# A nanobody against an archaeal MoaD family protein

The target is a MoaD family protein, or one domain of it, from unclassified Candidatus Bathyarchaeota.

Target sequence: MGEKDTLRVKVRYFTTLRELAGRAEEELVIKEGSTLADLIEEVASKYGKEAREYLYHRGKLERAYQAVYFLINGKNSKVLSGLKTRLRDGDVVAIIPPIGGGELEHGASSSPGKTAL

Starting nanobody, numbered sequentially along the chain: QVKLEESGGGLVQAGGSLRLSCAASGRTSSIVIVGWFRQTPGKERELVAAINLIIGNTHYADSVKGRFTISRDNAKSTVYLQMNSLKPEDTAVYYCAAFTWESPEIYWGPGTQVTVSS

Structure prediction before any mutation:
């Protein structure tokens, strides 16, 4: 147990979750053997009630998973093992917003003038 | 590391049609969402249409539903906006934007002018 390592996973936030986290991305340290579900809980616990509501939609992770989806190194987690997908050191997890409900407009307003090239 | 370039803009009479193209280059496999936005002078950019390239669903602003269609050609790394039944109020600079999983940055094209005359 004392020789068990932790994993370093980069998490990327967009739109609402980016605003709630106050950052576009970060590296999280989690226990070896952790799954995508464990990572989502880590993020939800870190950023408070609004982040939890966004990720879990009324306390049900499965429903949130359907509205907000997760890429692990660019692959849709649904074509892996879904929420049970085991994470590896150096993984990049992107939390992708829904395309409706004002989410894309929210993200666009944060950088429209600086990236117009 | 994604570069976008819009084309297909121009001058068209009311009731006419145009098709805009958003050609992507660079790390195009990192793109997960493409959106079309438009902006008139003195106003904020507004979303017109979006497509999720992973699951294939689409979204449209109420002002364009039934008139505009977003689509894609994955072989050409290109997203299209078919604009039918154009109105003078559709006059704007149209931008495509890409959301990628590799970067939290939004990638924007330089924009293409669409002018609809009455």
């Amino acid at each position: 147990m004392g020789e068990k390592d932790t994993l370093r996973v980069k998490v990327r936030y967009f739109t609402t979750l980016r605003e709630l986290a106050g950052r576009a991305e970060e590296e999280l340290v989690i226990k070896e053997g952790s799954t995508l579900a464990d990572l989502i809980e880590e993020v939800a616990s870190k950023y408070g009630k609004e982040a939890r509501e966004y990720l879990y939609h009324r306390g049900k992770l499965e429903r949130a998973y359907q509205a907000v989806y997760f890429l692990i190194n660019g692959k849709n987690s649904k074509v892996l093992s879904g929420l049970k997908t085991r994470l590896r050191d150096g993984d990049v997890v992107a939390i992708i917003p829904p395309i409706g409900g004002g989410e894309l407009e929210h993200g666009a307003s944060s950088s429209p003038g600086k990236t117009a090239l | 590391q994604v570069k976008l370039e819009e084309s297909g803009g121009g001058l068209v009479q009311a009731g006419g049609s145009l098709r805009l193209s958003c050609a992507a280059s660079g790390r195009t496999s990192s793109i997960v969402i493409v959106g079309w936005f438009r902006q008139t002078p003195g106003k904020e950019r507004e979303l017109v249409a979006a497509i999720n390239l992973i699951i294939g669903n689409t979204h449209y602003a109420d002002s364009v539903k039934g008139r505009f269609t977003i689509s894609r050609d994955n072989a050409k790394s290109t997203v299209y906006l078919q604009m039918n039944s154009l109105k003078p109020e559709d006059t704007a600079v149209y931008y495509c934007a890409a959301f990628t999983w590799e970067s939290p940055e939004i990638y924007w094209g330089p924009g293409t002018q669409v002018t609809v005359s009455s």

All structures and binding outcomes here are computed, not measured.

## Variant 1: W101E

In the starting design, which is the first lead, CDR3 residue Trp101 packs against target Leu71, Asn73, Gly74 and Val92 and forms a backbone hydrogen bond to Arg12. The predicted interface of W101E is far worse, so the mutation is dropped. No reliable complex emerges, probably because a charged glutamate cannot replace a broad ring on this largely nonpolar patch.

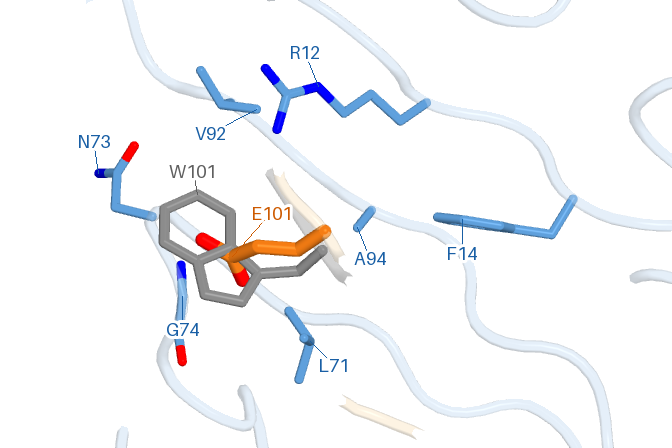
W101E near target Arg12, Leu71, Asn73, Gly74 and Val92, with the old side chain gray, the new one orange and target residues blue. Each close-up shows one of several predicted models, with close polar atoms joined by dashes; the text follows the consensus of the predictions, so the two can differ.

## Variant 2: I55R

Binder Ile55, in CDR2, only grazes target Asn76. In the calculation, I55R appears to compromise binding severely and is rejected. The model cannot place the binder with confidence. So little contact is at stake that arginine's length or positive charge is the likelier problem.

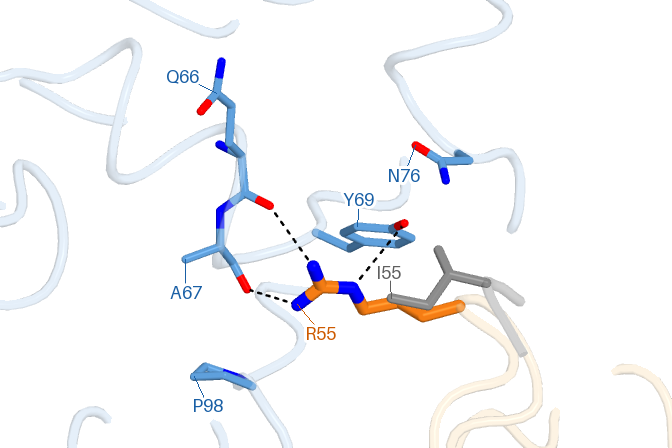
I55R near target Tyr69 and Asn76.

## Variant 3: F99N+P104E

In CDR3, Phe99 rests on target Leu104, while Pro104 lies against target Ala24 and Glu25 and makes a backbone hydrogen bond to Arg18. The model reports greatly impaired binding for F99N+P104E, and the lead stands. With no dependable structure, the lost aromatic packing cannot be separated from the loss of proline's rigidity.

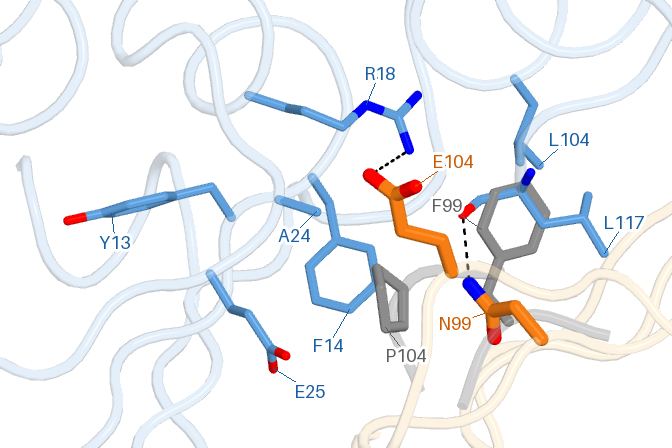
F99N+P104E with target Phe14, Arg18, Ala24, Glu25 and Leu104.

## Variant 4: E102D

Binder Glu102, in CDR3, forms a backbone hydrogen bond to target Arg12. Given E102D, the model expects essentially unaltered binding, and glutamate stays. Aspartate keeps the bond, which plausibly needs no particular side-chain length.

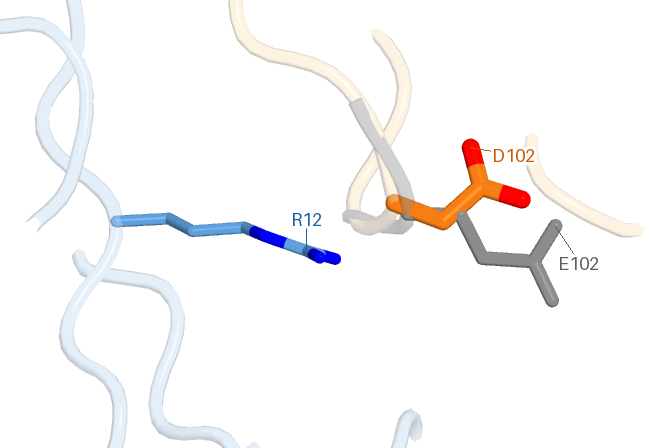
E102D beside target Arg12.

## Variant 5: P104M

Binder Pro104 meets target Arg18, Ala24 and Glu25. Carrying P104M, the nanobody is predicted to bind far less readily, so proline is retained. No convincing pose is found. Methionine is also nonpolar, which suggests that proline's compact shape or its restraint of the loop is what counts.

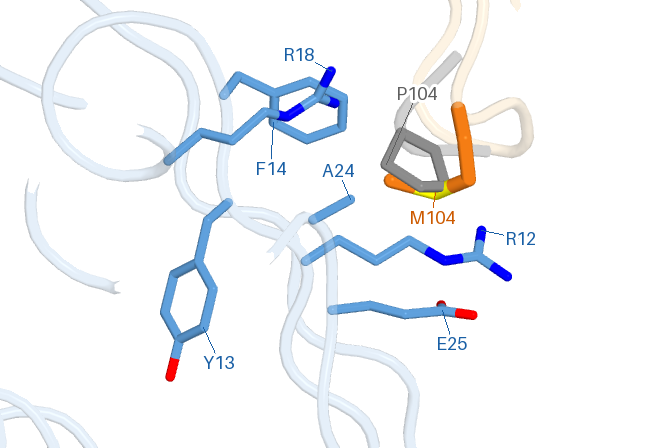
P104M near target Arg18, Ala24 and Glu25.

## Variant 6: V32W+E102D+S103Y

Val32 in CDR1 packs against target Ile96, Glu102 bonds through the backbone to target Arg12, and CDR3 residue Ser103 brushes target Arg12 and Phe14. The modelled interface of V32W+E102D+S103Y is far worse than the current lead's, and all three mutations are dropped. The binding mode is uncertain. Since E102D alone is neutral, crowding by one or both new rings is the likely cause.

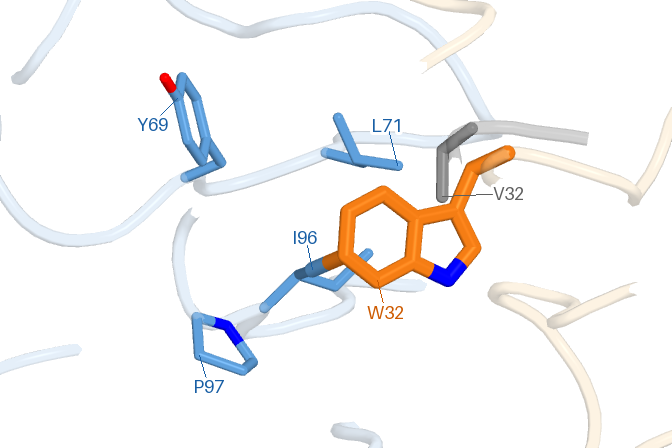
V32W near target Tyr69, Leu71, Ile96 and Pro97.

## Variant 7: N52A+I55G

In CDR2, Asn52 lightly touches target Tyr69 and Ile99, and Ile55 skims target Asn76. By the model's account, N52A+I55G boosts binding, and it becomes the current lead.

Ala52 packs against Tyr69, while Gly55 makes no lasting contact. Binder Asn57 trades its packing on target Ile99 for a hydrogen bond to Tyr69. Binder Ile33 and Trp101 gain target Ile96 and Ala94, respectively, although the backbone bonds to Arg12 disappear. Smaller residues may let CDR2 settle closer, but neither mutation can be credited alone.

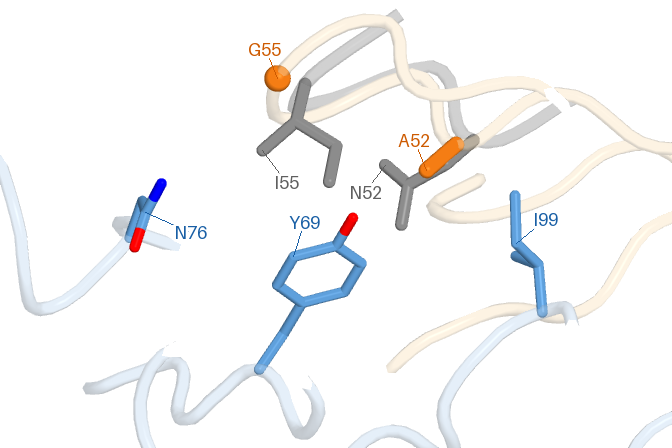
N52A+I55G with target Tyr69, Asn76 and Ile99.

## Variant 8: G55D+S103D+I106F

Binder Gly55 has no stable partner, Ser103 grazes target Phe14, and Ile106 in CDR3 rests on target Gly107. The prediction for G55D+S103D+I106F is improved binding, and it takes over as the lead.

Asp55 packs against target Tyr69 and hydrogen-bonds to it, a bond that binder Asn57 gives up. Asp103 forms a salt bridge with target Lys114. Phe106 spreads across target Leu104, Gly107 and Ala108, and its backbone bonds to that of Lys114. A flat ring should suit a helix face lined with glycine and alanine, though any of the three mutations could contribute.

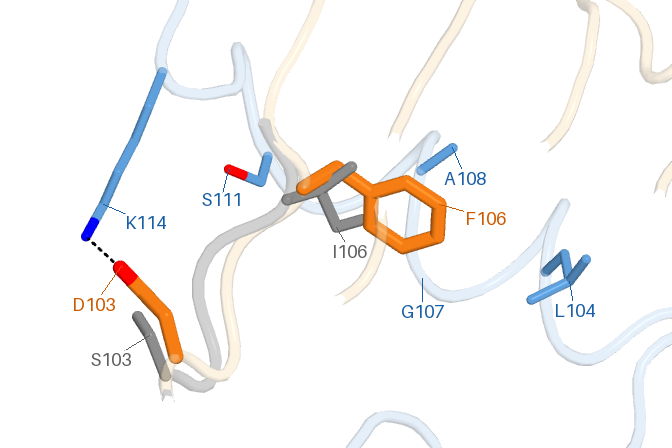
S103D+I106F with target Leu104, Gly107, Ala108 and Lys114.

## Variant 9: F99E+F106I

In the current lead, Phe99 contacts target Phe14, Thr15, Ile96 and Pro97, and Phe106 covers the target's Leu104 helix. With F99E+F106I, binding is expected to diminish, and the lead is unchanged.

The binder shifts. Glu99 still touches Phe14 and gains a salt bridge to target Arg18, but Ile106 has no lasting contact, and binder Ala52 loses Tyr69. The new charge pair apparently cannot repay the lost nonpolar packing.

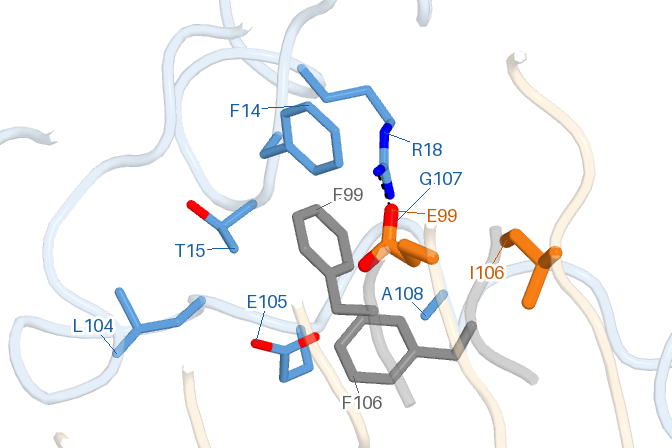
F99E+F106I with target Phe14, Arg18, Leu104, Gly107 and Ala108.

## Variant 10: D55S+F99P

Binder Asp55 bonds to target Tyr69, and Phe99 occupies the patch around target Phe14 and Pro97. With D55S+F99P, the nanobody is predicted to bind much less readily, so neither mutation is kept. No trustworthy pose results. Proline may distort the base of CDR3, although serine's share is unknown.

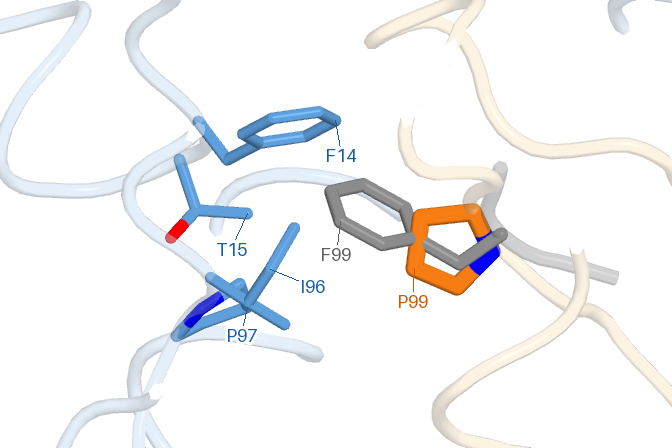
F99P near target Phe14, Thr15, Ile96 and Pro97.

## Variant 11: H59L+W101S+D103V

His59 in CDR2 lies against target Ile99 and Gly100, Trp101 covers the target's Leu71 patch, and Asp103 pairs with target Lys114. The computed interface of H59L+W101S+D103V is far worse than the current lead's, and the variant is discarded. The complex is poorly defined. Losing tryptophan is a plausible cause, given variant 1, but the other mutations may add to it.

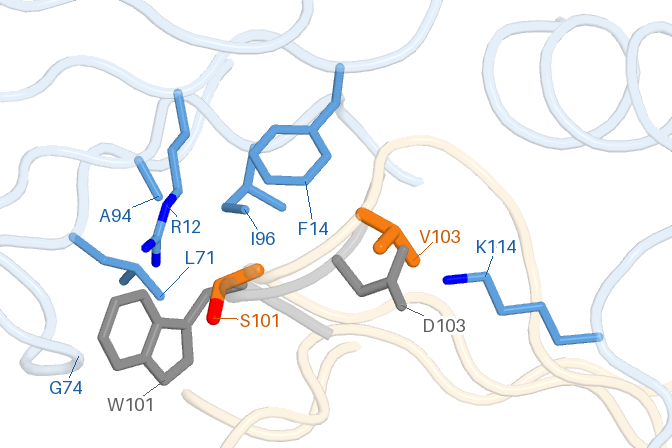
W101S+D103V laid onto the earlier design's pose, near target Leu71, Gly74, Ala94 and Lys114.

## Variant 12: D55P+P104A+F106T

Binder Asp55 engages target Tyr69, Pro104 contacts target Phe14, Arg18 and Ala24, and Phe106 lies on the target's Leu104 helix. In the model, D55P+P104A+F106T appears to weaken binding greatly and is rejected.

The pose moves. Pro55 still packs against Tyr69 but loses the hydrogen bond, Ala104 retains only Ala24, and Thr106 merely brushes target Thr15's distant counterpart near the chain end, Thr115. The damage may be cumulative.

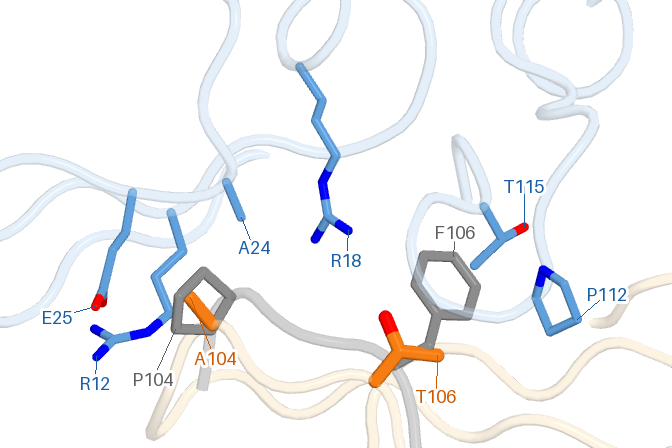
P104A+F106T near target Arg18, Ala24 and Thr115, with the old binder laid onto the new pose.

## Variant 13: V32D

Binder Val32 packs against target Ile96. The model returns strongly impaired binding for V32D, so valine stays. Asp32 hardly touches target Leu71 and Ile96, and binder Pro104 loses target Ala24. A carboxylate here probably sheds water without finding a polar partner.

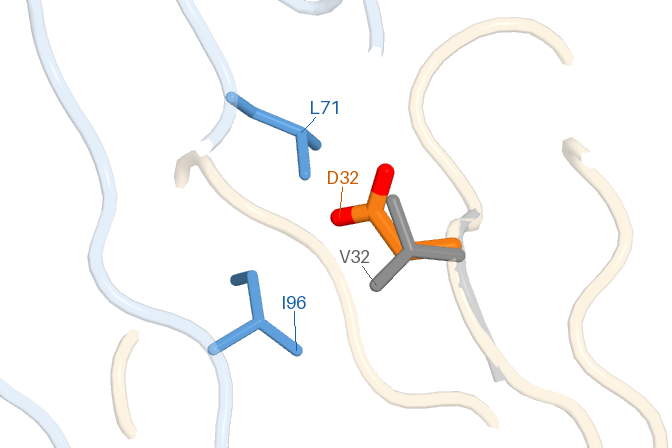
V32D beside target Leu71 and Ile96.

## Variant 14: D55N+T100S+E105D

Binder Asp55 bonds to target Tyr69. In CDR3, Thr100 grazes target Phe14, while Glu105 forms a salt bridge with target Arg18, hydrogen-bonds to Ser111 and packs against Lys114. Given D55N+T100S+E105D, the model expects diminished binding, and the lead holds.

The polar contacts all survive, and only the packing against Lys114 is lost. Glutamate's reach or the charge at binder position 55 may matter, but the contacts do not settle it.

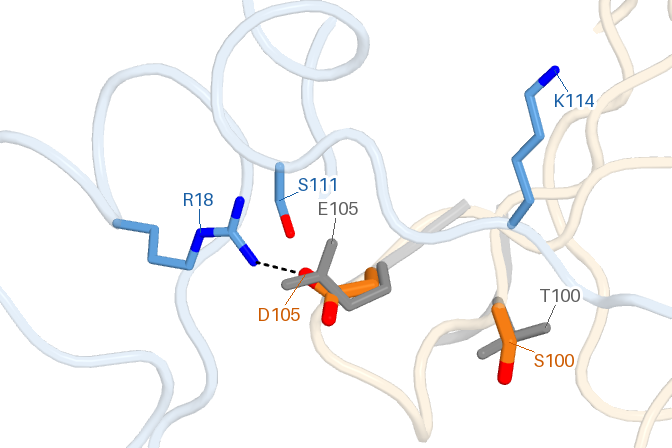
T100S+E105D near target Arg18, Ser111 and Lys114.

## Variant 15: H59Q

Binder His59 rests on target Ile99 and Gly100. With H59Q, the nanobody is predicted to bind about as before, and histidine is retained. Glutamine keeps both contacts, so a ring seems unnecessary. A new hydrogen bond from framework Trp108 to the backbone of target Pro112 brings no evident benefit.

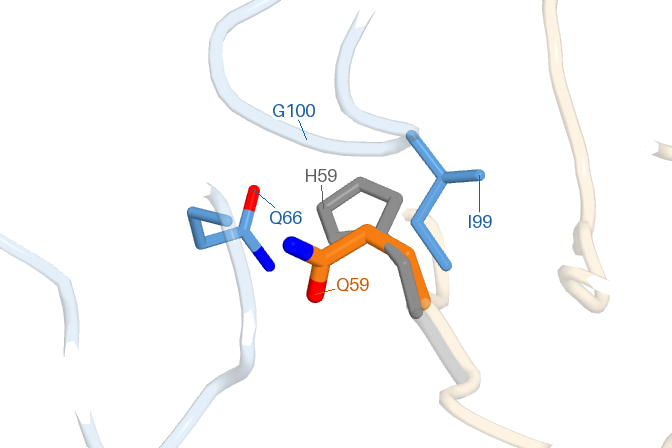
H59Q near target Ile99 and Gly100.

## Variant 16: E102I

In the current lead, Glu102 only skims target Arg12. The predicted interface of E102I is about equal to the lead's, and the mutation is not adopted. Isoleucine makes the same marginal contact, suggesting that this side chain contributes little, charged or not.

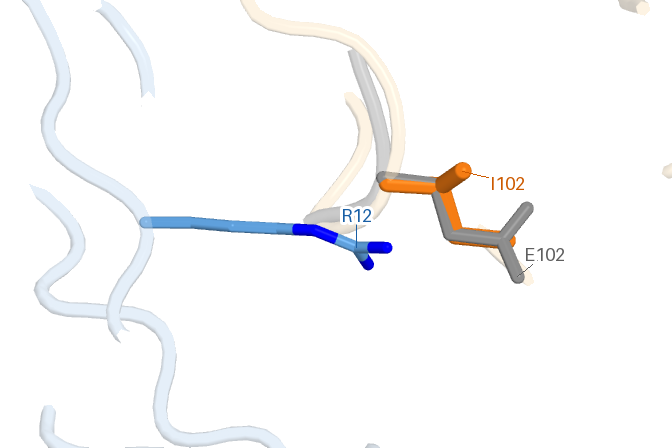
E102I beside target Arg12.

## Variant 17: A52Y

Binder Ala52 sits against target Tyr69 and Ile99. In the calculation, A52Y appears to compromise binding, so alanine stays. Tyrosine keeps both partners and adds packing on target Pro98 and hydrogen bonds to the backbone of Pro97 and Ile99. These contacts do not explain the decline, though the ring may strain a site suited to a small residue.

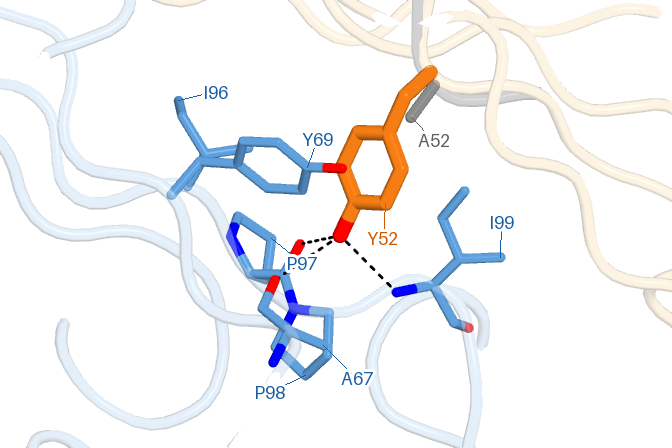
A52Y with target Tyr69, Pro97, Pro98 and Ile99.

## Variant 18: F99L

Binder Phe99 touches target Phe14, Thr15, Ile96 and Pro97. The model gives improved binding for F99L, which becomes the current lead. Leucine retains only Phe14 and Pro97, so the gain does not come from additional contacts. A smaller side chain that remains hydrophobic may fit more comfortably.

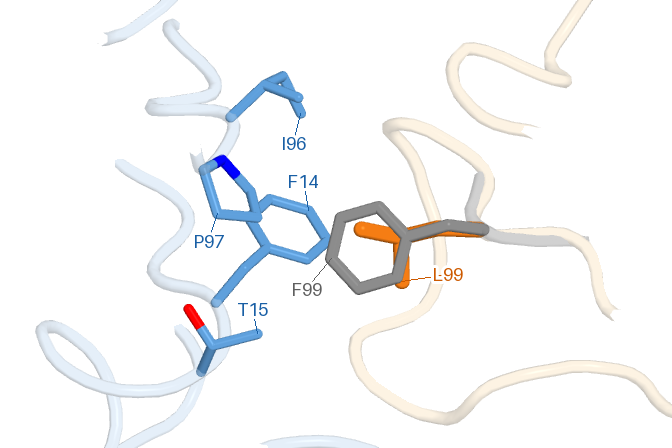
F99L with target Phe14, Thr15, Ile96 and Pro97.

## What the target asks of a binder

The best design is variant 18, which carries N52A+I55D+F99L+S103D+I106F. Its interface is modelled with confidence, and its predicted binding is far better than that of the starting nanobody.

Final sequence: QVKLEESGGGLVQAGGSLRLSCAASGRTSSIVIVGWFRQTPGKERELVAAIALIDGNTHYADSVKGRFTISRDNAKSTVYLQMNSLKPEDTAVYYCAALTWEDPEFYWGPGTQVTVSS

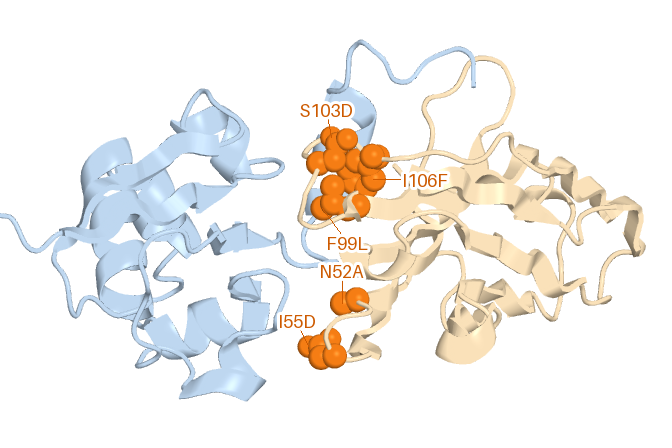
The final complex, with the target pale blue, the binder pale orange and side chains that differ from the start as orange spheres.

The predictions favor well-fitted nonpolar packing. In CDR3, this means Trp101 on the target's Leu71 patch, Leu99 against target Phe14 and Pro97, Pro104 beside target Arg18 and Ala24, and Phe106 on the target's Leu104 helix. Binder Val32 covers target Ile96, while Ile33 and framework Phe37, Leu47 and Trp108 extend the packing along the helix.

Around target Tyr69, the model prefers a small residue at binder position 52 and a short hydrogen-bonding one at 55, with aspartate in the best combination. Binder Glu105 pairs with target Arg18. The role of binder Asp103 is less certain, as its salt bridge is not among the final contacts. Positions 59 and 102 tolerate the substitutions tried singly.

The predictions argue against acidic residues at binder positions 32 and 101, arginine at 55, tyrosine at 52 and replacing Pro104. They also disfavor every combination that shrinks Phe106 or puts a polar residue or proline at 99. Fit appears to matter more than the number of contacts.